# A helical minibinder against CheW

The starting design is a 63-residue minibinder that lays two helices against the chemotaxis protein CheW from the Terrabacteria group.

Target sequence: MQIQDGKHLTFCLGKEDYGIPILQVREIIGMMDITHVPKTPSYIKGVINLRGKIIPIMDLRLKFNMNPAEYTERTCIIVVEVNVNQIKKPMGLVVDMVSEVVNIDKDEIEEALDYGAKVEGDFLTGLGKVKDKVVMLLEIEKIFDNNDFSIVFEEAKV

Starting design: RRRRRRREFYYFVIDVLYLIIELLQFLIKNGGVDDDVEEGIEKVIDDLEDIMANLLIREYRNR

Structure prediction before any mutation:
Amino acid sequence: MQIQDGKHLTFCLGKEDYGIPILQVREIIGMMDITHVPKTPSYIKGVINLRGKIIPIMDLRLKFNMNPAEYTERTCIIVVEVNVNQIKKPMGLVVDMVSEVVNIDKDEIEEALDYGAKVEGDFLTGLGKVKDKVVMLLEIEKIFDNNDFSIVFEEAKV
Amino acid sequence: RRRRRRREFYYFVIDVLYLIIELLQFLIKNGGVDDDVEEGIEKVIDDLEDIMANLLIREYRNR
């Protein structure tokens, strides 16, 4: 059983609240110009250069098949580290806005399958109960697969 | 100029805190420390995570 309790960064996509463990978050930055990489899925917006590192950028709305939305002043990129084949790789996630960091105890987490979240069950580790709302807890390593990384980095090599 | 270096310093501090927390977590998991020492280290980890969270959110909110 994976431990998902502890401090989470919360953010919004549409009307829904999501959370990821704070220790996976390295930076939170505003939107910046994204260099498009050809022949990538629509949810891969491209790459950015952050202090000399090329970081692929994924739009979570598009990854989750949500309606696209115009970027606003609150739209931002959450830079996370994901473990891919035992290698930590940075990835940027475009989200509608960042909310806060909350502590979620283990007794405040319920399994996502208990609530019929089958479409997103592979990405969710659970549902966190924070005060009077529910936060969908994401397992970001399952959101990214080797194909996403291979396509972006192989195209950038040219 | 001074604000840009402050932002870079904050991200450096966040990187350092991340490394310290990982080291402390490794020590608890593999170090065979006494229960009292483990509990003390867990409290330190919790405080460091609070500092890291505050730094992450403050830098975003102020820009």

On the binder's first helix, Tyr11 rests against target Glu27, Tyr18 and Ile21 cover target Leu23, and Asp15 and Glu22 form salt bridges with target Arg26 and Lys88, respectively. On the second, Asp46, Glu49 and Asp50 surround target Lys7. Binder Met52, Ala53, Leu56, Ile57 and Tyr60 then meet a largely nonpolar stretch of CheW that includes Ile22, Leu23, Val25, Ile28, Cys76 and Val101.

All structures and binding outcomes here are computed, and none has been measured. Each mutant is built on and compared with the current lead, initially the starting design.

## D15E

With D15E, binding is expected to stay level with the current lead. Binder Asp15 forms a salt bridge with target Arg26, while the longer glutamate finds no lasting partner. That bridge appears to contribute little, and the edit is not kept.

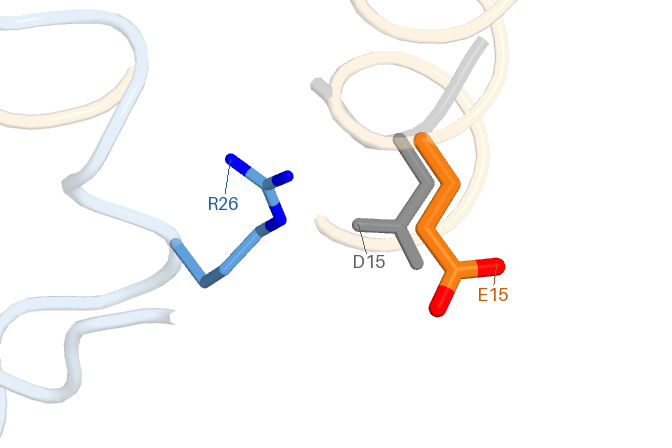
D15E beside target Arg26, with the old side chain gray, the new one orange and target residues blue. Only one of the repeated predictions is pictured each time, with dashes for its possible hydrogen bonds; the text goes by what most predictions agree on, which may be fewer bonds.

## Y18T+L19E

The model suggests that Y18T+L19E raises affinity. Binder Tyr18 lies against target Leu23 and Arg26, and the smaller threonine retains only Arg26. Position 19 has no steady target contact as leucine or glutamate. Elsewhere, binder Glu49 gains target Ile22, and binder Tyr60 loses a hydrogen bond to the backbone of target Arg74. Less bulk may let the helices settle differently, but neither edit can be credited alone. Both enter the current lead.

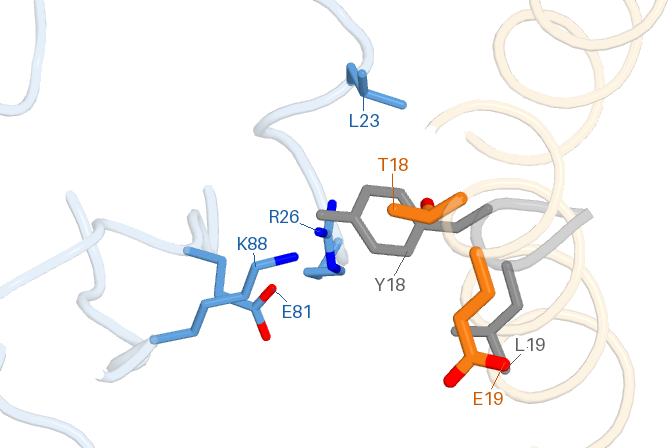
Y18T+L19E with target Leu23, Arg26, Glu81 and Lys88.

## A53W+R63I

Against the current lead, A53W+R63I has a looser predicted hold. Binder Ala53 sits against target Val101, and the terminal Arg63 hydrogen-bonds to the backbone of target Glu73. The mutant cannot be placed reliably on CheW. Tryptophan may be too large for alanine's space, though the lost arginine could also matter. Both edits are dropped.

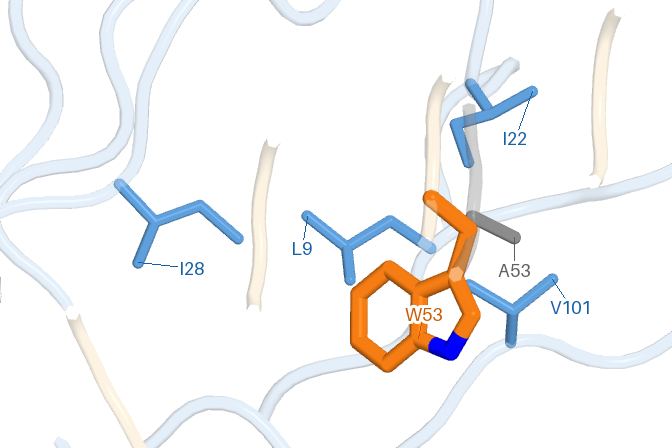
A53W with target Leu9, Ile22, Ile28 and Val101.

## Y60L

According to the prediction, Y60L makes the binder no better or worse at holding CheW. Binder Tyr60 spans target Ile28, Cys76 and Val98, whereas leucine reaches only Val98. The ring's wider coverage seems dispensable in this design, but the current lead keeps tyrosine.

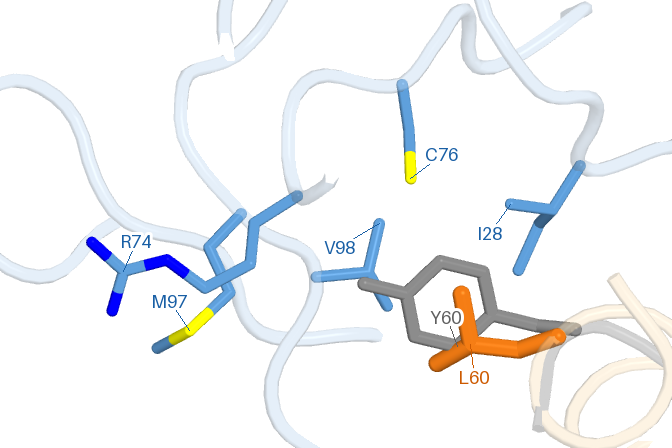
Y60L with target Ile28, Cys76 and Val98.

## L56F

With L56F in place, the binder is predicted to bind about the same. Like leucine, binder Phe56 touches target Ile22 and Val25, but it exchanges Glu27 for Arg26 and Ile28. Binder Glu49 also loses target Ile22. The site apparently accommodates a ring without rewarding it, and leucine stays.

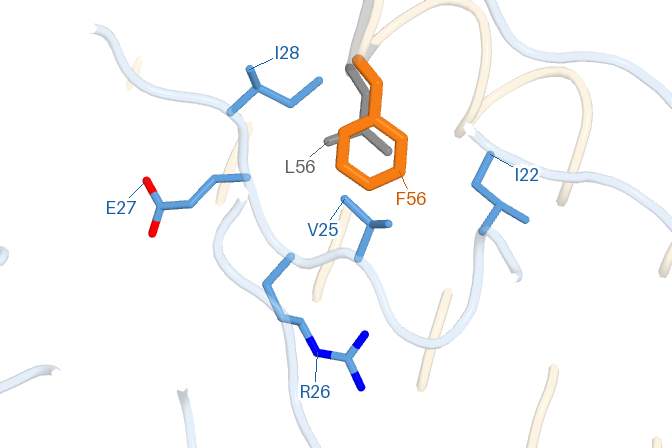
L56F with target Ile22, Val25, Arg26, Glu27 and Ile28.

## Q25L

Binding is expected to remain level after Q25L. Binder position 25 only grazes target Leu23, as either glutamine or leucine. It probably lies too far out for a nonpolar side chain to bury useful surface, and the edit is not kept.

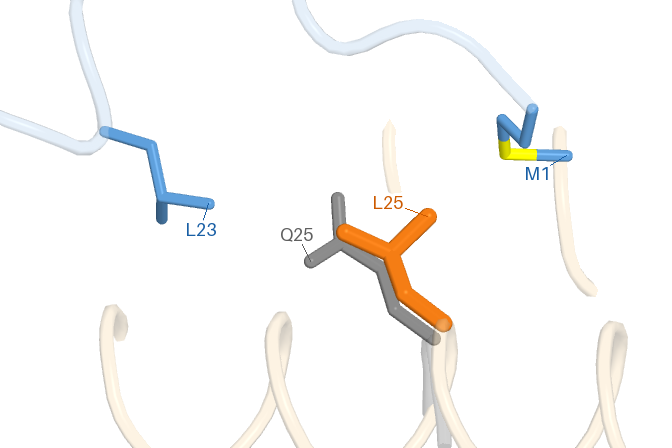
Q25L with target Met1 and Leu23.

## A53S+Y60S

The model suggests that A53S+Y60S leaves affinity where it was. Binder Ser53, close to alanine in size, still touches target Val101. Ser60 retains target Ile28 but gives up Cys76 and Val98, and binder Glu49 loses target Ile22. Small polar residues seem tolerated at these two positions together. The current lead is unchanged.

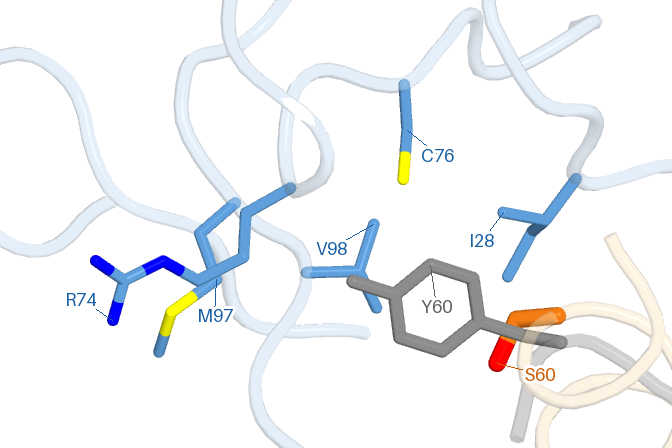
Y60S with target Ile28, Cys76 and Val98.

## L56F+Y60F

Judged against the current lead, the modelled hold of L56F+Y60F is looser. Binder Phe56 keeps target Ile22 and Val25 and trades Glu27 for Arg26. Phe60 keeps target Ile28 and Cys76 but loses Val98, while binder Glu49 loses target Ile22. Since L56F alone is neutral, the cost may come from removing the tyrosine hydroxyl or from how these rings fit together, a helical turn apart. Neither edit is kept.

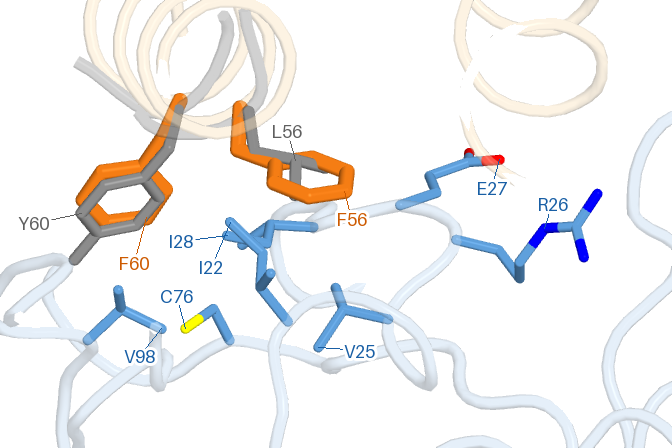
L56F+Y60F with target Ile22, Val25, Arg26, Ile28, Cys76 and Val98.

## L56I

According to the prediction, L56I makes the binder better at holding the target. Binder Ile56 keeps target Ile22 and Val25 and swaps the charged Glu27 for nonpolar Ile28. The first helix gains too: binder Tyr10 touches target Glu27 and hydrogen-bonds to the Arg26 backbone, and binder Thr18 also hydrogen-bonds to Arg26.

Phenylalanine reaches Ile28 without benefit, so that contact alone is an unlikely explanation. Isoleucine's compact, branched shape may seat both helices better. L56I joins the current lead.

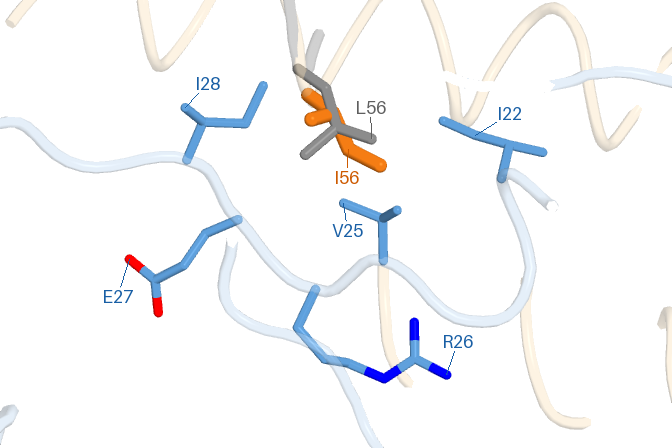
L56I with target Ile22, Val25, Arg26, Glu27 and Ile28.

## A53E+Y60R

With A53E+Y60R, the binder is predicted to bind far worse. In the current lead, binder Ala53 meets target Ile22 and Val101, and Tyr60 meets target Ile28 and Cys76. The mutant yields no trustworthy bound arrangement. Both edits bring charge to largely nonpolar surfaces, where shedding water is costly, so either could be responsible. Both are dropped.

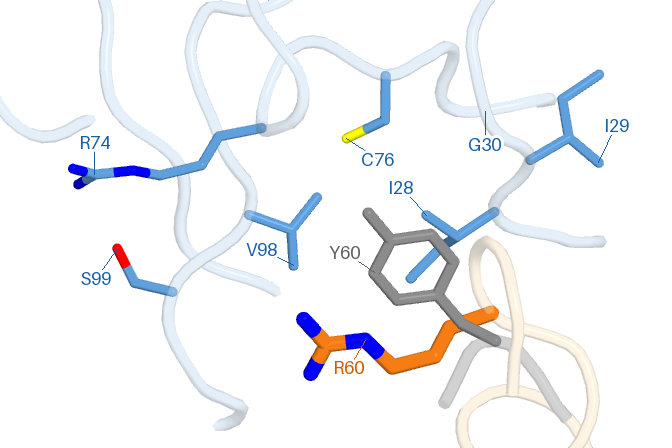
Y60R, from A53E+Y60R, with target Ile28, Arg74, Cys76 and Val98.

## Y60R

With Y60R alone, binding is expected to fall sharply. Binder Arg60 keeps target Ile28 and exchanges Cys76 for Val98. Leucine and serine also lose Cys76, at no predicted cost in an earlier lead, so charge is the likelier problem. Arginine gains no salt bridge here and lies near target Arg74. This edit could by itself account for the preceding result, and it is not kept.

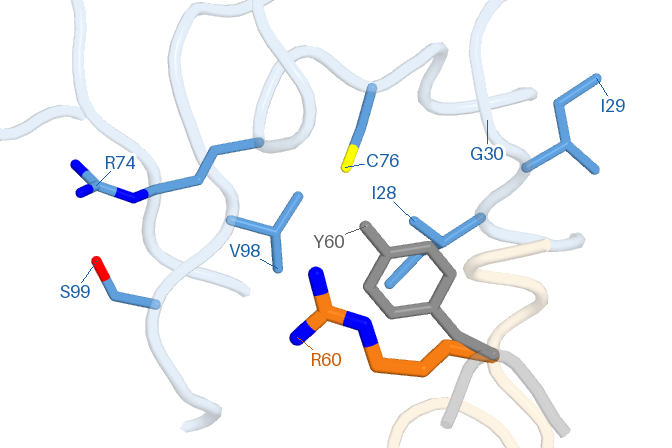
Y60R with target Ile28, Arg74, Cys76 and Val98.

## D46S+E59L

The model suggests that D46S+E59L raises affinity. Binder Asp46 forms a salt bridge with target Lys7, while Ser46 hydrogen-bonds to that lysine, including through the backbone. Position 59 has no lasting target contact before or after. Binder Tyr10 loses target Arg26 and Glu27, and binder Tyr11 loses a hydrogen bond to target Arg51.

Serine may suit a spot already flanked by acidic binder residues, or leucine may favor the helix. The two effects are not separated, and both edits enter the current lead.

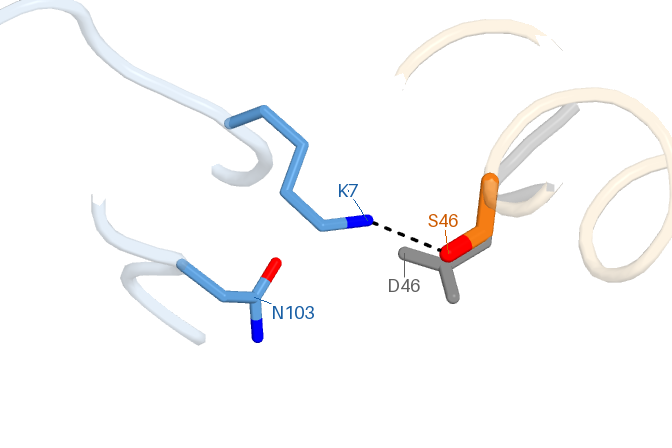
D46S with target Lys7 and Asn103.

## E49H+Y60F

Compared with the current lead, E49H+Y60F has a far looser predicted hold. Binder Glu49 lies against target Lys7 and Ile22, and Tyr60 against target Ile28, Ile29 and Cys76. The mutant's position on CheW is too uncertain to assign new contacts. Histidine removes a negative charge beside Lys7, and Y60F again appears in a weaker mutant, but neither can be singled out. Both are dropped.

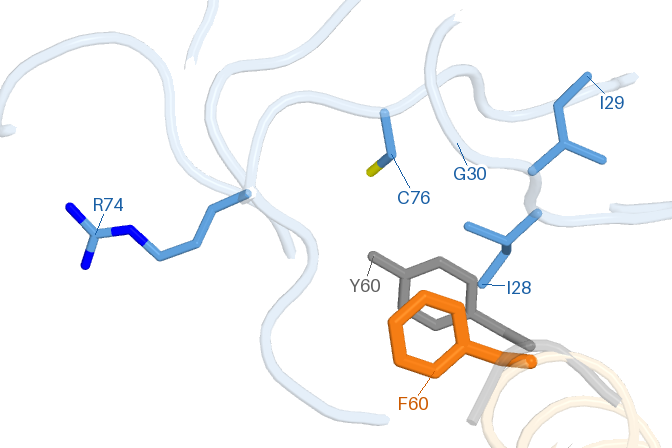
Y60F, with the mutant laid onto the earlier design's pose, near target Ile28, Ile29 and Cys76.

## R63Q

According to the prediction, R63Q leaves the binder no better or worse at holding CheW. Binder Arg63 just brushes target Gly30, while glutamine rests against target Ile29 and hydrogen-bonds to the Ile28 backbone. Contacts made by a flexible chain end may be worth little, and arginine stays.

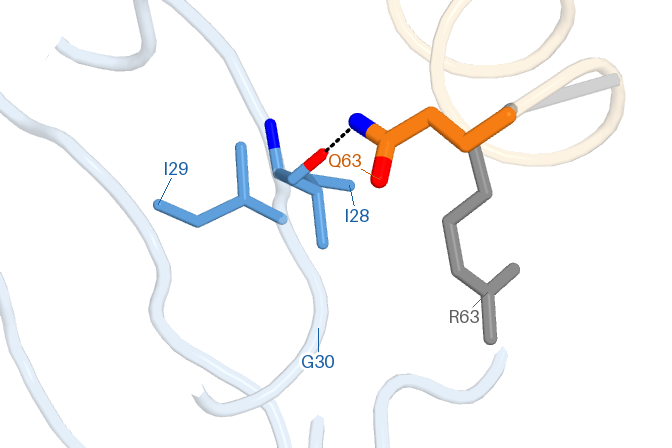
R63Q with target Ile28, Ile29 and Gly30.

## Y11R

With Y11R in place, the binder is predicted to bind better. Binder Tyr11 hydrogen-bonds to target Glu27 and lies against both Glu27 and Arg51. Arginine turns that hydrogen bond into a salt bridge and still touches Arg51. Pairing with the acid apparently outweighs the nearby like charge, and Y11R joins the current lead.

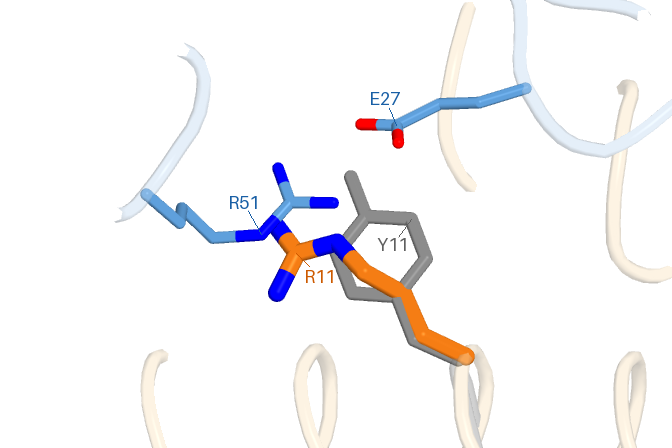
Y11R with target Glu27 and Arg51.

## V44I+Y60R

With V44I+Y60R, binding is expected to decrease. Binder position 44 makes no steady target contact as valine or isoleucine. Arg60 keeps target Ile28 and picks up Val98 but loses Ile29 and Cys76, and binder Glu22 loses target Leu23. Given its effect alone, Y60R is the probable cause. Neither edit is kept.

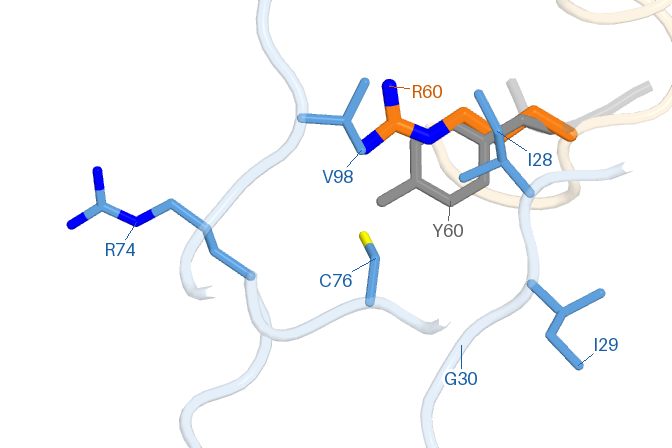
Y60R, from V44I+Y60R, with target Ile28, Ile29, Cys76 and Val98.

## The final design

The best design carries Y11R+Y18T+L19E+D46S+L56I+E59L. Its modelled interface is confident, and it is predicted to bind far better than the starting design.

Final design: RRRRRRREFYRFVIDVLTEIIELLQFLIKNGGVDDDVEEGIEKVISDLEDIMANLIIRLYRNR

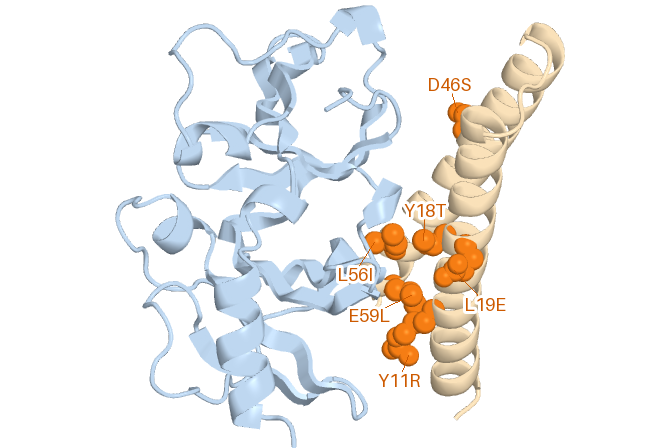
The final complex, with CheW pale blue, the binder pale orange and side chains that differ from the start as orange spheres.

## What CheW wants from a binder

The predictions favor a nonpolar center with matched polar edges. Binder Ile56 covers target Ile22, Val25 and Ile28, and suits that site better than leucine or phenylalanine. Binder Ala53 and Ile57 cover target Val101, while Ile21 and Met52 cover target Leu23. Position 53 is safest kept small and uncharged, although it is only tested in pairs. Tyrosine at binder position 60 covers target Ile28, Ile29 and Cys76, with leucine and serine tolerated in an earlier lead.

At the edges, the predictions favor arginine at binder position 11, opposite target Glu27. They also retain binder Glu22 against target Lys88, and Glu49 and Asp50 around target Lys7. Small hydroxyl residues fit at binder positions 18 and 46, beside target Arg26 and Lys7, though each arrives with a second edit.

The clearest thing to avoid is arginine at position 60. Phenylalanine there, tryptophan or glutamate at 53, and histidine at 49 are suspect, but appear only in paired edits. The changes tried at positions 15, 25 and 63 bring no predicted gain.